Redesigning a minibinder against a MarR family regulator

The target was a MarR family transcriptional regulator from Alphaproteobacteria.

Target sequence: MEEIAAFGVLGNRLGLQLHYADVRVMAGLSARLAPLGVTPARATAIVYIGLHPGCDQTTLGRALGVNRASTVKAVDEMEALGAIERRPGRDRRTNALHLTAAGEALRARIEQETAVHDQEAFAALTAAERDQLSLLLAKLR

Starting minibinder, 90 residues: MKYRVEYLIQVFPAAGGYVLAFIDALVYDENGELVETFLLKMEIKEDQLKKLVDALKNGEEVNMEDYDAMSLNGIKIEKKKFKKIRELLQ

Co-folded model of the target and the binder:
Amino acid sequence: MEEIAAFGVLGNRLGLQLHYADVRVMAGLSARLAPLGVTPARATAIVYIGLHPGCDQTTLGRALGVNRASTVKAVDEMEALGAIERRPGRDRRTNALHLTAAGEALRARIEQETAVHDQEAFAALTAAERDQLSLLLAKLR
Amino acid sequence: MKYRVEYLIQVFPAAGGYVLAFIDALVYDENGELVETFLLKMEIKEDQLKKLVDALKNGEEVNMEDYDAMSLNGIKIEKKKFKKIRELLQ
Repeated sequence: MEEIAAFGVLGNRLGLQLHYADVRVMAGLSARLAPLGVTPARATAIVYIGLHPGCDQTTLGRALGVNRASTVKAVDEMEALGAIERRPGRDRRTNALHLTAAGEALRARIEQETAVHDQEAFAALTAAERDQLSLLLAKLR
Repeated sequence: MKYRVEYLIQVFPAAGGYVLAFIDALVYDENGELVETFLLKMEIKEDQLKKLVDALKNGEEVNMEDYDAMSLNGIKIEKKKFKKIRELLQ
């Protein structure tokens, strides 16, 4: 119980509790993905492109909640890693993004590592508690 | 009313020379009561984090596009938070 506990009733607000749980979960995810050469945001982008082959950079940026400049840099870095390739899109001014064979292999590793991370990050919860948490979080969306 | 802003900063390793940074701006009123929090989450090049944090602490304008960074809360949400923090420091 870190600095937040010193805030009395504000320390019990669910928003702060959710934030500090997220800090712990995200830190663990980042550490697990680092040997694969990807940050959590890059891993999300790779999975998204795999699920939506042919998407353009605008669609990817919107899905990730990231500005155009950061999206361009992310795409360039994923291409430099050999994980994605650009193909001619329906609009001659845009490129369709696709995973390469190496990118599909990387996506599979990302999906495997995130599944293991999810089990570890929430290990303090029973299966019933995890199901209930999932339902409760869905109400907030 | 005169506000005091404290920062709690948690930094974790990430790939590619990035760090995962959580920057919590805690706003206290004249009575020492915590009245507001701004919770920022980003991936940023490690060597740019100090510049961003110093700009926040100094009440300077922060534009994520000036950094090699990706907001993990969403760009519009973080722009609003940066603006509110800046207003409190005026």

All structures and binding outcomes here were computed, and none was measured in an experiment.

The first mutant, Leu8→Val/Leu34→Lys/Leu72→Tyr, had far lower predicted affinity than the starting design, which remained the template (the best design so far, on which each mutant was built). Binder Leu34, in a loop, had rested against target Phe7 and Leu10. Lysine reached the same pair, but its charge was probably a poor match for such an oily patch. Binder Tyr72 gained packing on target Met26 and Ala41 and a hydrogen bond to the Ala41 backbone, while position 8 made no lasting contact either way. Any of the three could have contributed to the loss.

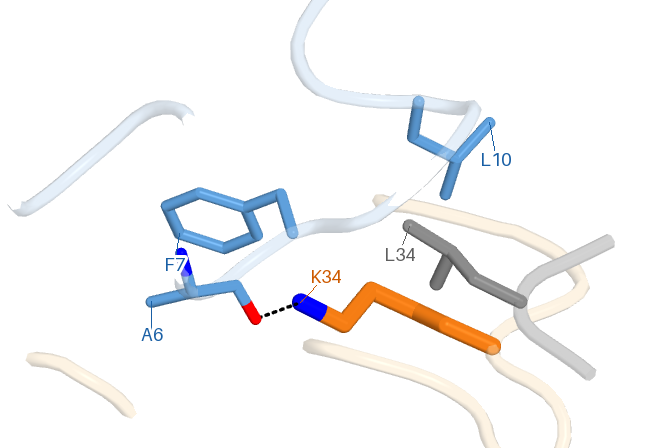
Leu34→Lys beside target Ala6, Phe7 and Leu10, with the old side chain gray, the new one orange and target residues blue. Throughout, dashed lines are the polar contacts of just the one model drawn; the text goes by what most predictions agree on, which may be fewer bonds.

Ala15→Leu/Asp24→Phe was predicted to be strongly affinity-lowering and was dropped. In the template, Ala15 on the first strand sat against target Gly37 and Val38, and Asp24 on the second strand hydrogen-bonded to target His19 and Tyr20. The mutant could not be placed reliably on the target. Leucine may have been too bulky, and a phenylalanine side chain cannot make aspartate's hydrogen bonds.

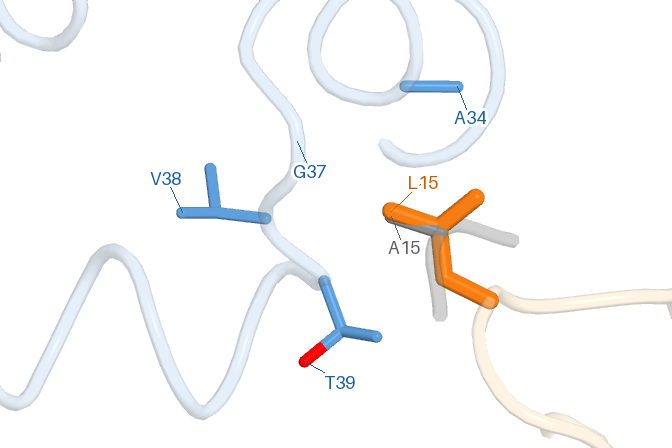
Ala15→Leu near target Ala34, Gly37, Val38 and Thr39.

With Pro13→Gln/Asp24→Val/Ala69→Thr, predicted binding weakened, so the template stayed. Binder strand positions 13 and 69 kept their hydrogen bonds to target Ser30 and Ser70, respectively, which they made through the backbone. Binder Val24 still leaned on target His19 but lost the hydrogen bonds to it and Tyr20. That loss plausibly outweighed new packing elsewhere, such as binder Phe22 against target His19.

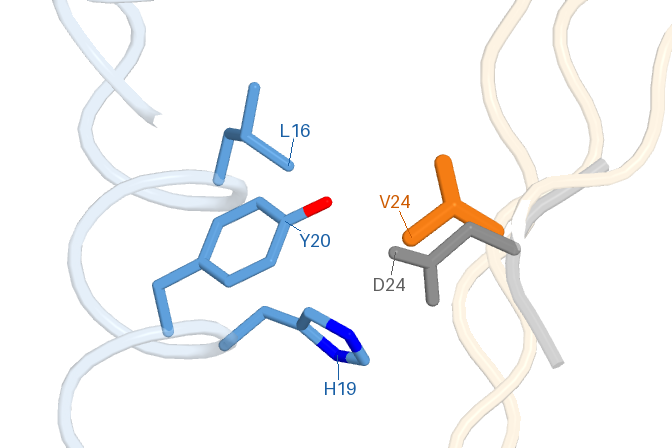
Asp24→Val with target Leu16, His19 and Tyr20.

The story with Phe22→Leu/Leu34→Trp/Leu72→Val was that it bound far worse in the prediction and was discarded. Binder Phe22, on the second strand, had covered target Val23 and Met26, while Leu72, in a loop, only grazed target Met26 and Ala41. No trustworthy bound arrangement emerged. The smaller leucine may have left a gap, or tryptophan may have crowded target Phe7 and Leu10.

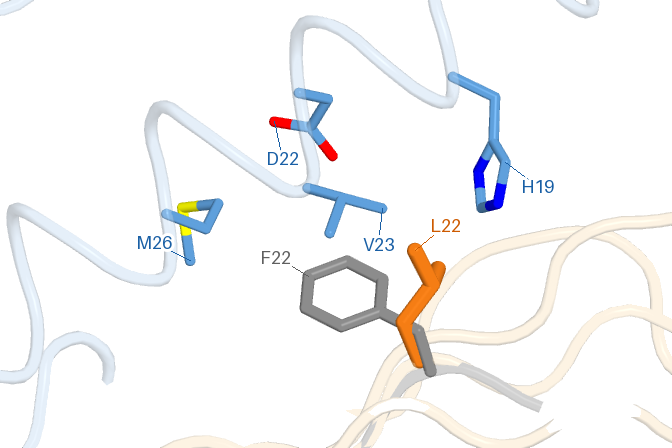
Phe22→Leu laid onto the template's pose, with target His19, Asp22, Val23 and Met26.

For Asp68→His/Ala69→Lys, computed affinity worsened greatly, and the template was kept. Binder Asp68, in a loop, had lain against target Lys73 and near the like charge of target Glu77. Removing that repulsion might have helped, yet the mutant found no convincing position on the target. Perhaps losing an acid and adding a lysine near target Lys73 created a different charge conflict.

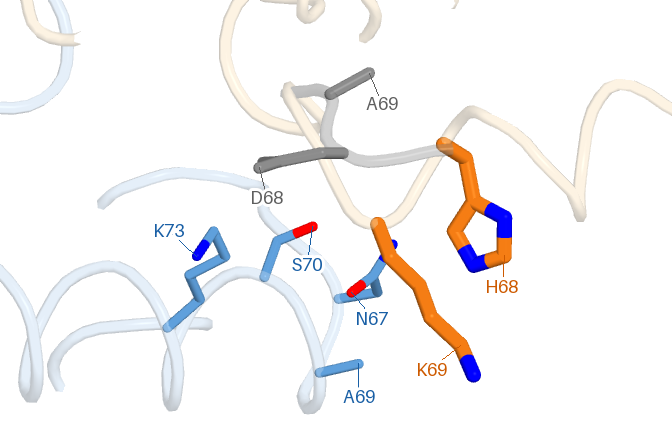
Asp68→His/Ala69→Lys laid onto the template's pose, with target Asn67, Ala69, Ser70 and Lys73.

Ala14→Leu/Tyr18→Gln/Asp24→Ile was modelled as sharply affinity-lowering and was set aside. Binder Tyr18, on the second strand, had rested on target Thr39 and hydrogen-bonded to Arg42 and Glu77, whereas binder Ala14 merely brushed target Ser30 and Thr39. The mutant's placement was too uncertain to read, but giving up both the tyrosine and the polar group at position 24 probably removed useful anchors.

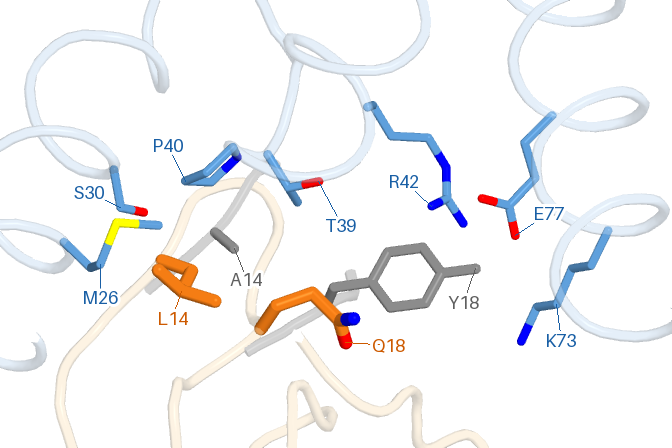
Tyr18→Gln and Ala14→Leu near target Ser30, Thr39, Arg42 and Glu77.

With Asp24→Asn/Glu65→Asp, modelled binding weakened, and neither substitution was kept. Asparagine is nearly aspartate's shape but has no charge, and it only skimmed target Leu16, His19 and Tyr20, without the old hydrogen bonds. Binder loop position 65 went from packing on target Asn67 to hydrogen-bonding with it, and binder Glu43 gained a salt bridge to target Arg42. A decline despite those gains suggested that the carboxylate at position 24 mattered.

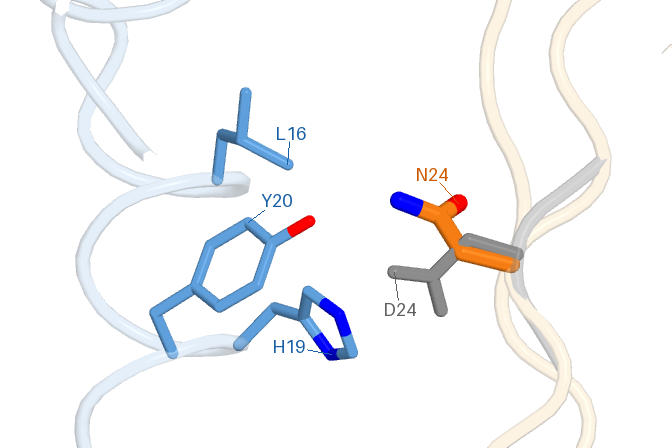
Asp24→Asn with target Leu16, His19 and Tyr20.

As for Leu34→Met/Glu65→Gln/Met70→Ile, it was expected to bind about as well as the template, which it did not replace. Binder Met34 still met target Phe7 and Leu10, and binder Ile70, on the fourth strand, kept methionine's contacts with target Ala41 and Val66. Binder Gln65 had only a glancing contact with target Asn67. These swaps of one oily side chain for another appeared to be tolerated.

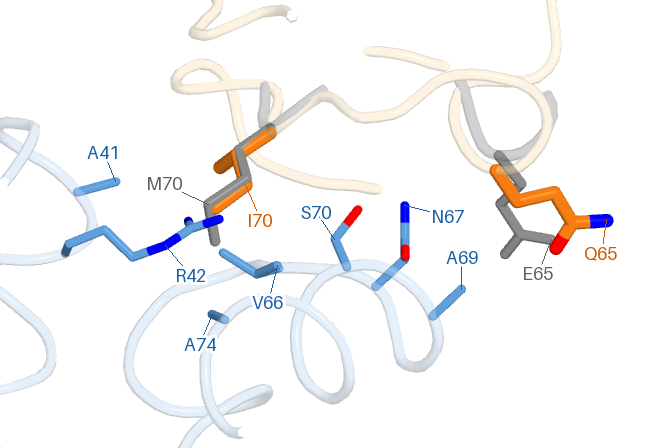
Met70→Ile and Glu65→Gln near target Ala41, Val66, Asn67 and Ala69.

After Tyr18→Gln/Met70→Thr, predicted affinity fell steeply, and the template stood. Binder Gln18 hardly reached target Thr39 and Arg42 and lacked tyrosine's hydrogen bonds. Binder Thr70 held on to target Val66 but lost Ala41. Binder Asp68 was no longer close to target Glu77, but any electrostatic relief was apparently too little to offset the contacts lost by the smaller side chains.

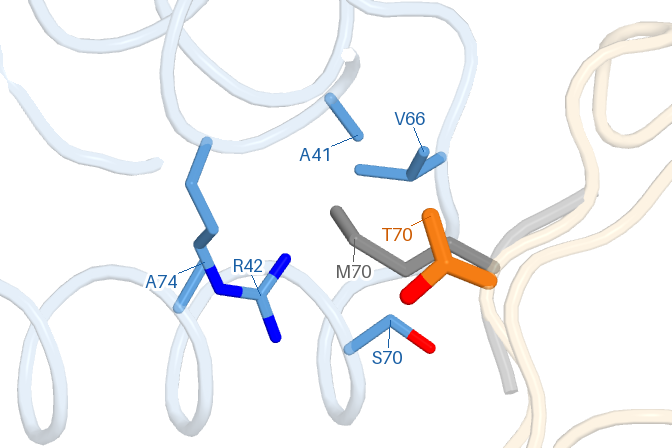
Met70→Thr with target Ala41, Arg42, Val66, Ser70 and Ala74.

Ala15→Leu/Leu20→Glu came out as strongly affinity-lowering in the prediction and was not kept. Binder Leu20, on the second strand, had lain against target Met26, where a glutamate would probably pay for shedding water beside a nonpolar partner. Leucine at position 15 may again have crowded target Gly37 and Val38. Without a dependable model of the complex, both ideas remained guesses.

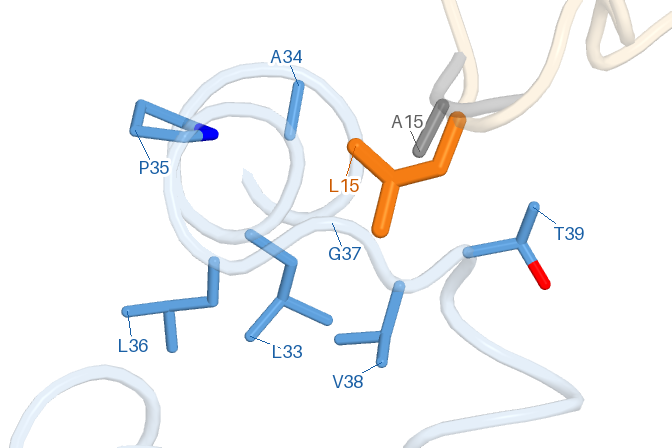
Ala15→Leu laid onto the template's pose, near target Ala34, Gly37, Val38 and Thr39.

With Leu8→Ile/Leu39→Phe/Met70→Phe, predicted binding improved, and this mutant became the template. Binder Phe70 traded methionine's partners, target Ala41 and Val66, for Arg42, Ser70 and Ala74. On the third strand, binder Phe39 kept leucine's contacts with target Leu16 and His19. Binder Ile8 just reached target Phe7 and Tyr20, and binder Glu65 gained a hydrogen bond to target Asn67. The broad aromatic rings may have filled the interface better, though no substitution was tested alone.

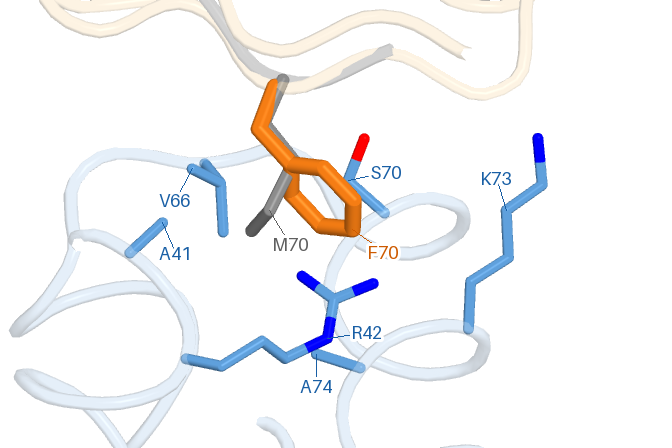
Met70→Phe near target Ala41, Arg42, Val66, Ser70 and Ala74.

The upshot of Gln10→His/Gly16→Asn was about the same predicted binding, so the template did not change. On the first strand, binder Gln10 had only brushed target Tyr20 and Val23, whereas histidine settled against both and against Glu3. Binder Asn16 hydrogen-bonded to the backbone of target Gly37 from a loop position that had made no stable contact. Losses elsewhere may have cancelled these gains: binder Tyr18 stopped packing on target Glu77, and binder Tyr67 lost a backbone hydrogen bond to target Lys73.

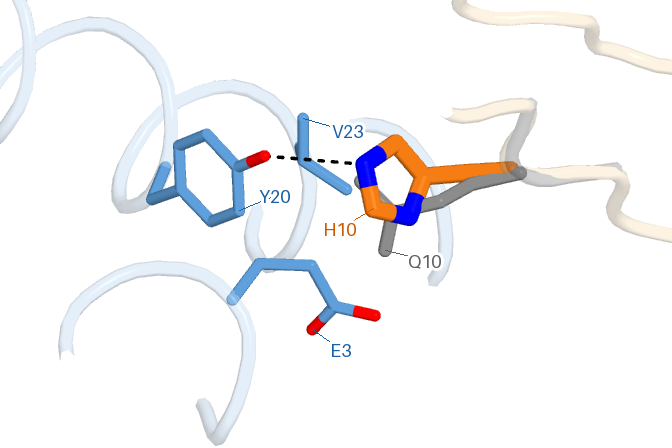
Gln10→His with target Glu3, Tyr20 and Val23.

For Gln10→His/Gly16→Asn/Ile75→Asp, computed affinity improved, and all three substitutions entered the template. Since the first two had made little difference on their own, the gain pointed to Asp75, at least in their company. In the outgoing template, Ile75 on the second helix scarcely met target Gly65 and Asn67. Aspartate nestled against target Val66 and Asn67, hydrogen-bonded to the side chain and backbone of Asn67, and made a backbone-to-backbone bond with Gly65. A short polar residue seemed well suited to the exposed polar groups of this target loop.

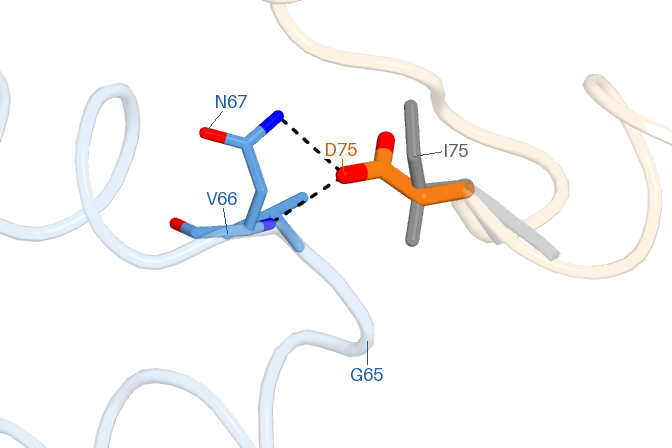
Ile75→Asp with target Gly65, Val66 and Asn67.

Thr37→Leu/Ile77→Thr was predicted to be affinity-enhancing and became the new template. Binder Thr37, on the third strand, had made no consistent contact, but leucine reached target Phe7, which binder Leu26 and Leu34 also touched. Position 77, in the binder's second helix, had no regular partner on the target before or after. Fuller burial of the Phe7 ring was the likelier explanation, although an indirect effect of Thr77 could not be excluded.

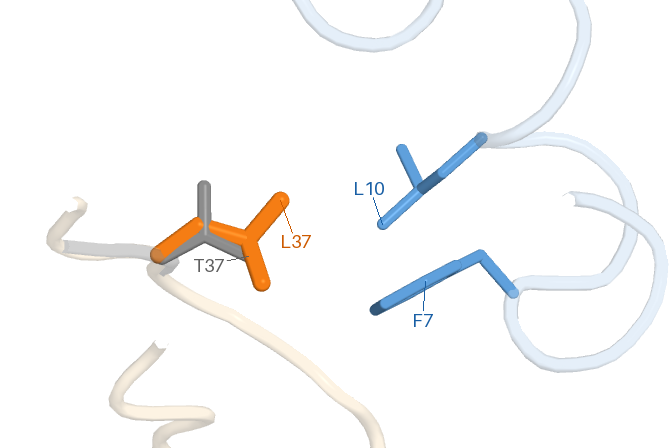
Thr37→Leu with target Phe7 and Leu10.

With Glu6→Asp/Leu34→Ile/Met64→Leu, modelled binding held steady, and the template was retained. Binder Ile34 covered target Phe7 and Leu10 as leucine had, consistent with a site that accepts medium-sized hydrophobic residues. Binder strand position 6 stayed out of the interface, and loop position 64 lost a faint contact with target Asn67. A new hydrogen bond from binder His10 to target Glu3 brought no evident net benefit.

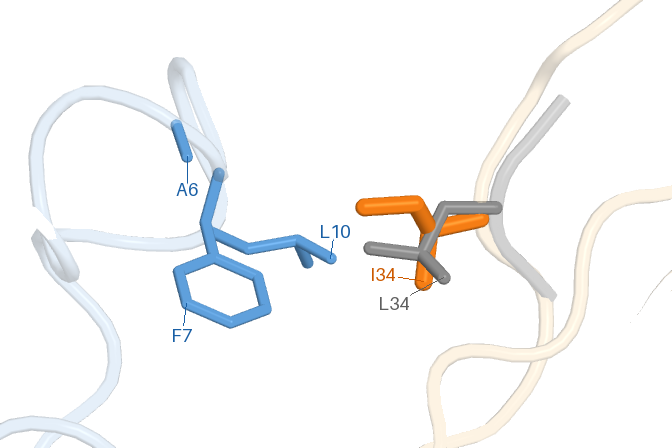
Leu34→Ile with target Ala6, Phe7 and Leu10.

The verdict on His10→Arg/Phe39→Leu/Asp75→Glu was that it was expected to bind worse, and it was dropped. Binder Arg10 left target Tyr20 and Val23 for Glu3, while binder Leu39 kept the ring's partners, target Leu16 and His19. Binder Glu75 hydrogen-bonded to target Asn67 and Ser70 but lost the bonds to the Gly65 and Asn67 backbone and the packing on Val66. Its extra methylene may have spoiled the close fit to that loop, though the other substitutions could have shared the blame.

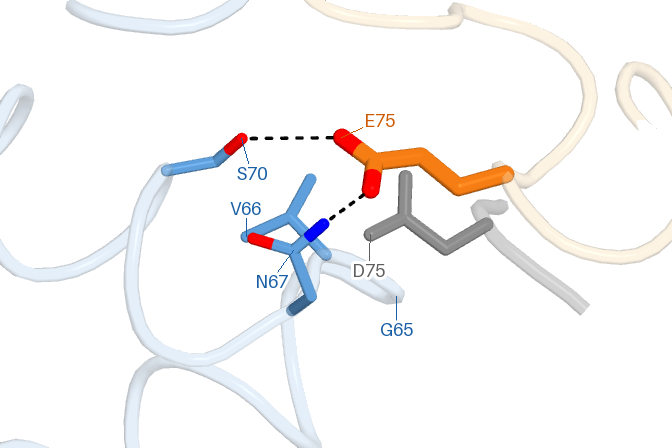
Asp75→Glu with target Gly65, Val66, Asn67 and Ser70.

The best design overall carried Leu8→Ile/Gln10→His/Gly16→Asn/Thr37→Leu/Leu39→Phe/Met70→Phe/Ile75→Asp/Ile77→Thr. It was predicted to bind far better than the starting design, with a confidently modelled interface.

Final sequence: MKYRVEYIIHVFPAANGYVLAFIDALVYDENGELVELFFLKMEIKEDQLKKLVDALKNGEEVNMEDYDAFSLNGDKTEKKKFKKIRELLQ

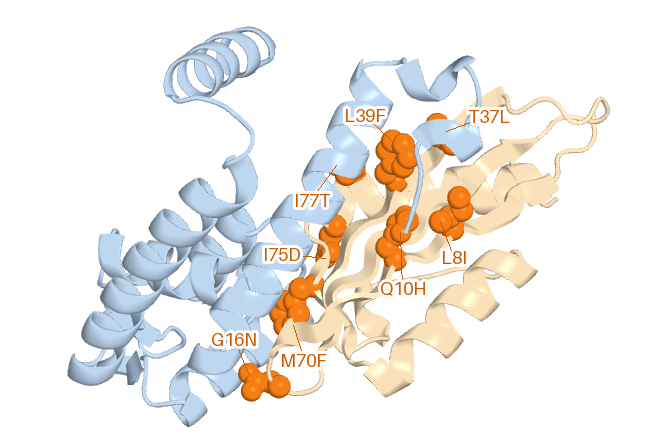
The whole final complex, with the target pale blue, the binder pale orange and the side chains that differ from the start as orange spheres.

Against this target, the predictions favored a hydrophobic binder sheet laid across the target's helices. Binder Leu26, Leu34 and Leu37 gathered around target Phe7, with methionine or isoleucine also tolerated at 34. Binder Phe12, Leu20 and Phe22 covered the patch formed by target Val23, Met26 and Ala27. Phenylalanines at binder positions 39 and 70, favored as part of one mutant, met target Leu16 and His19 at one site and Arg42, Ser70 and Ala74 at another.

The predictions also favored closely fitted polar groups: binder Asp24 for target His19 and Tyr20, binder Tyr18 for target Arg42 and Glu77, and, on the most direct evidence, binder Asp75 for the target loop from Gly65 to Asn67. Binder Lys41 formed a salt bridge with target Asp22, and binder Glu43 hydrogen-bonded to target Thr39 and the Ala41 backbone, though neither was varied.

They disfavored binders that replaced Asp24 or Tyr18, enlarged Ala15, shrank Phe22, put a charge at 20 or 34 or tryptophan at 34, made positions 68 and 69 more positive, placed threonine at 70, or lengthened Asp75. Each of those substitutions came with others, so they are best taken as cautions, with their individual costs unknown.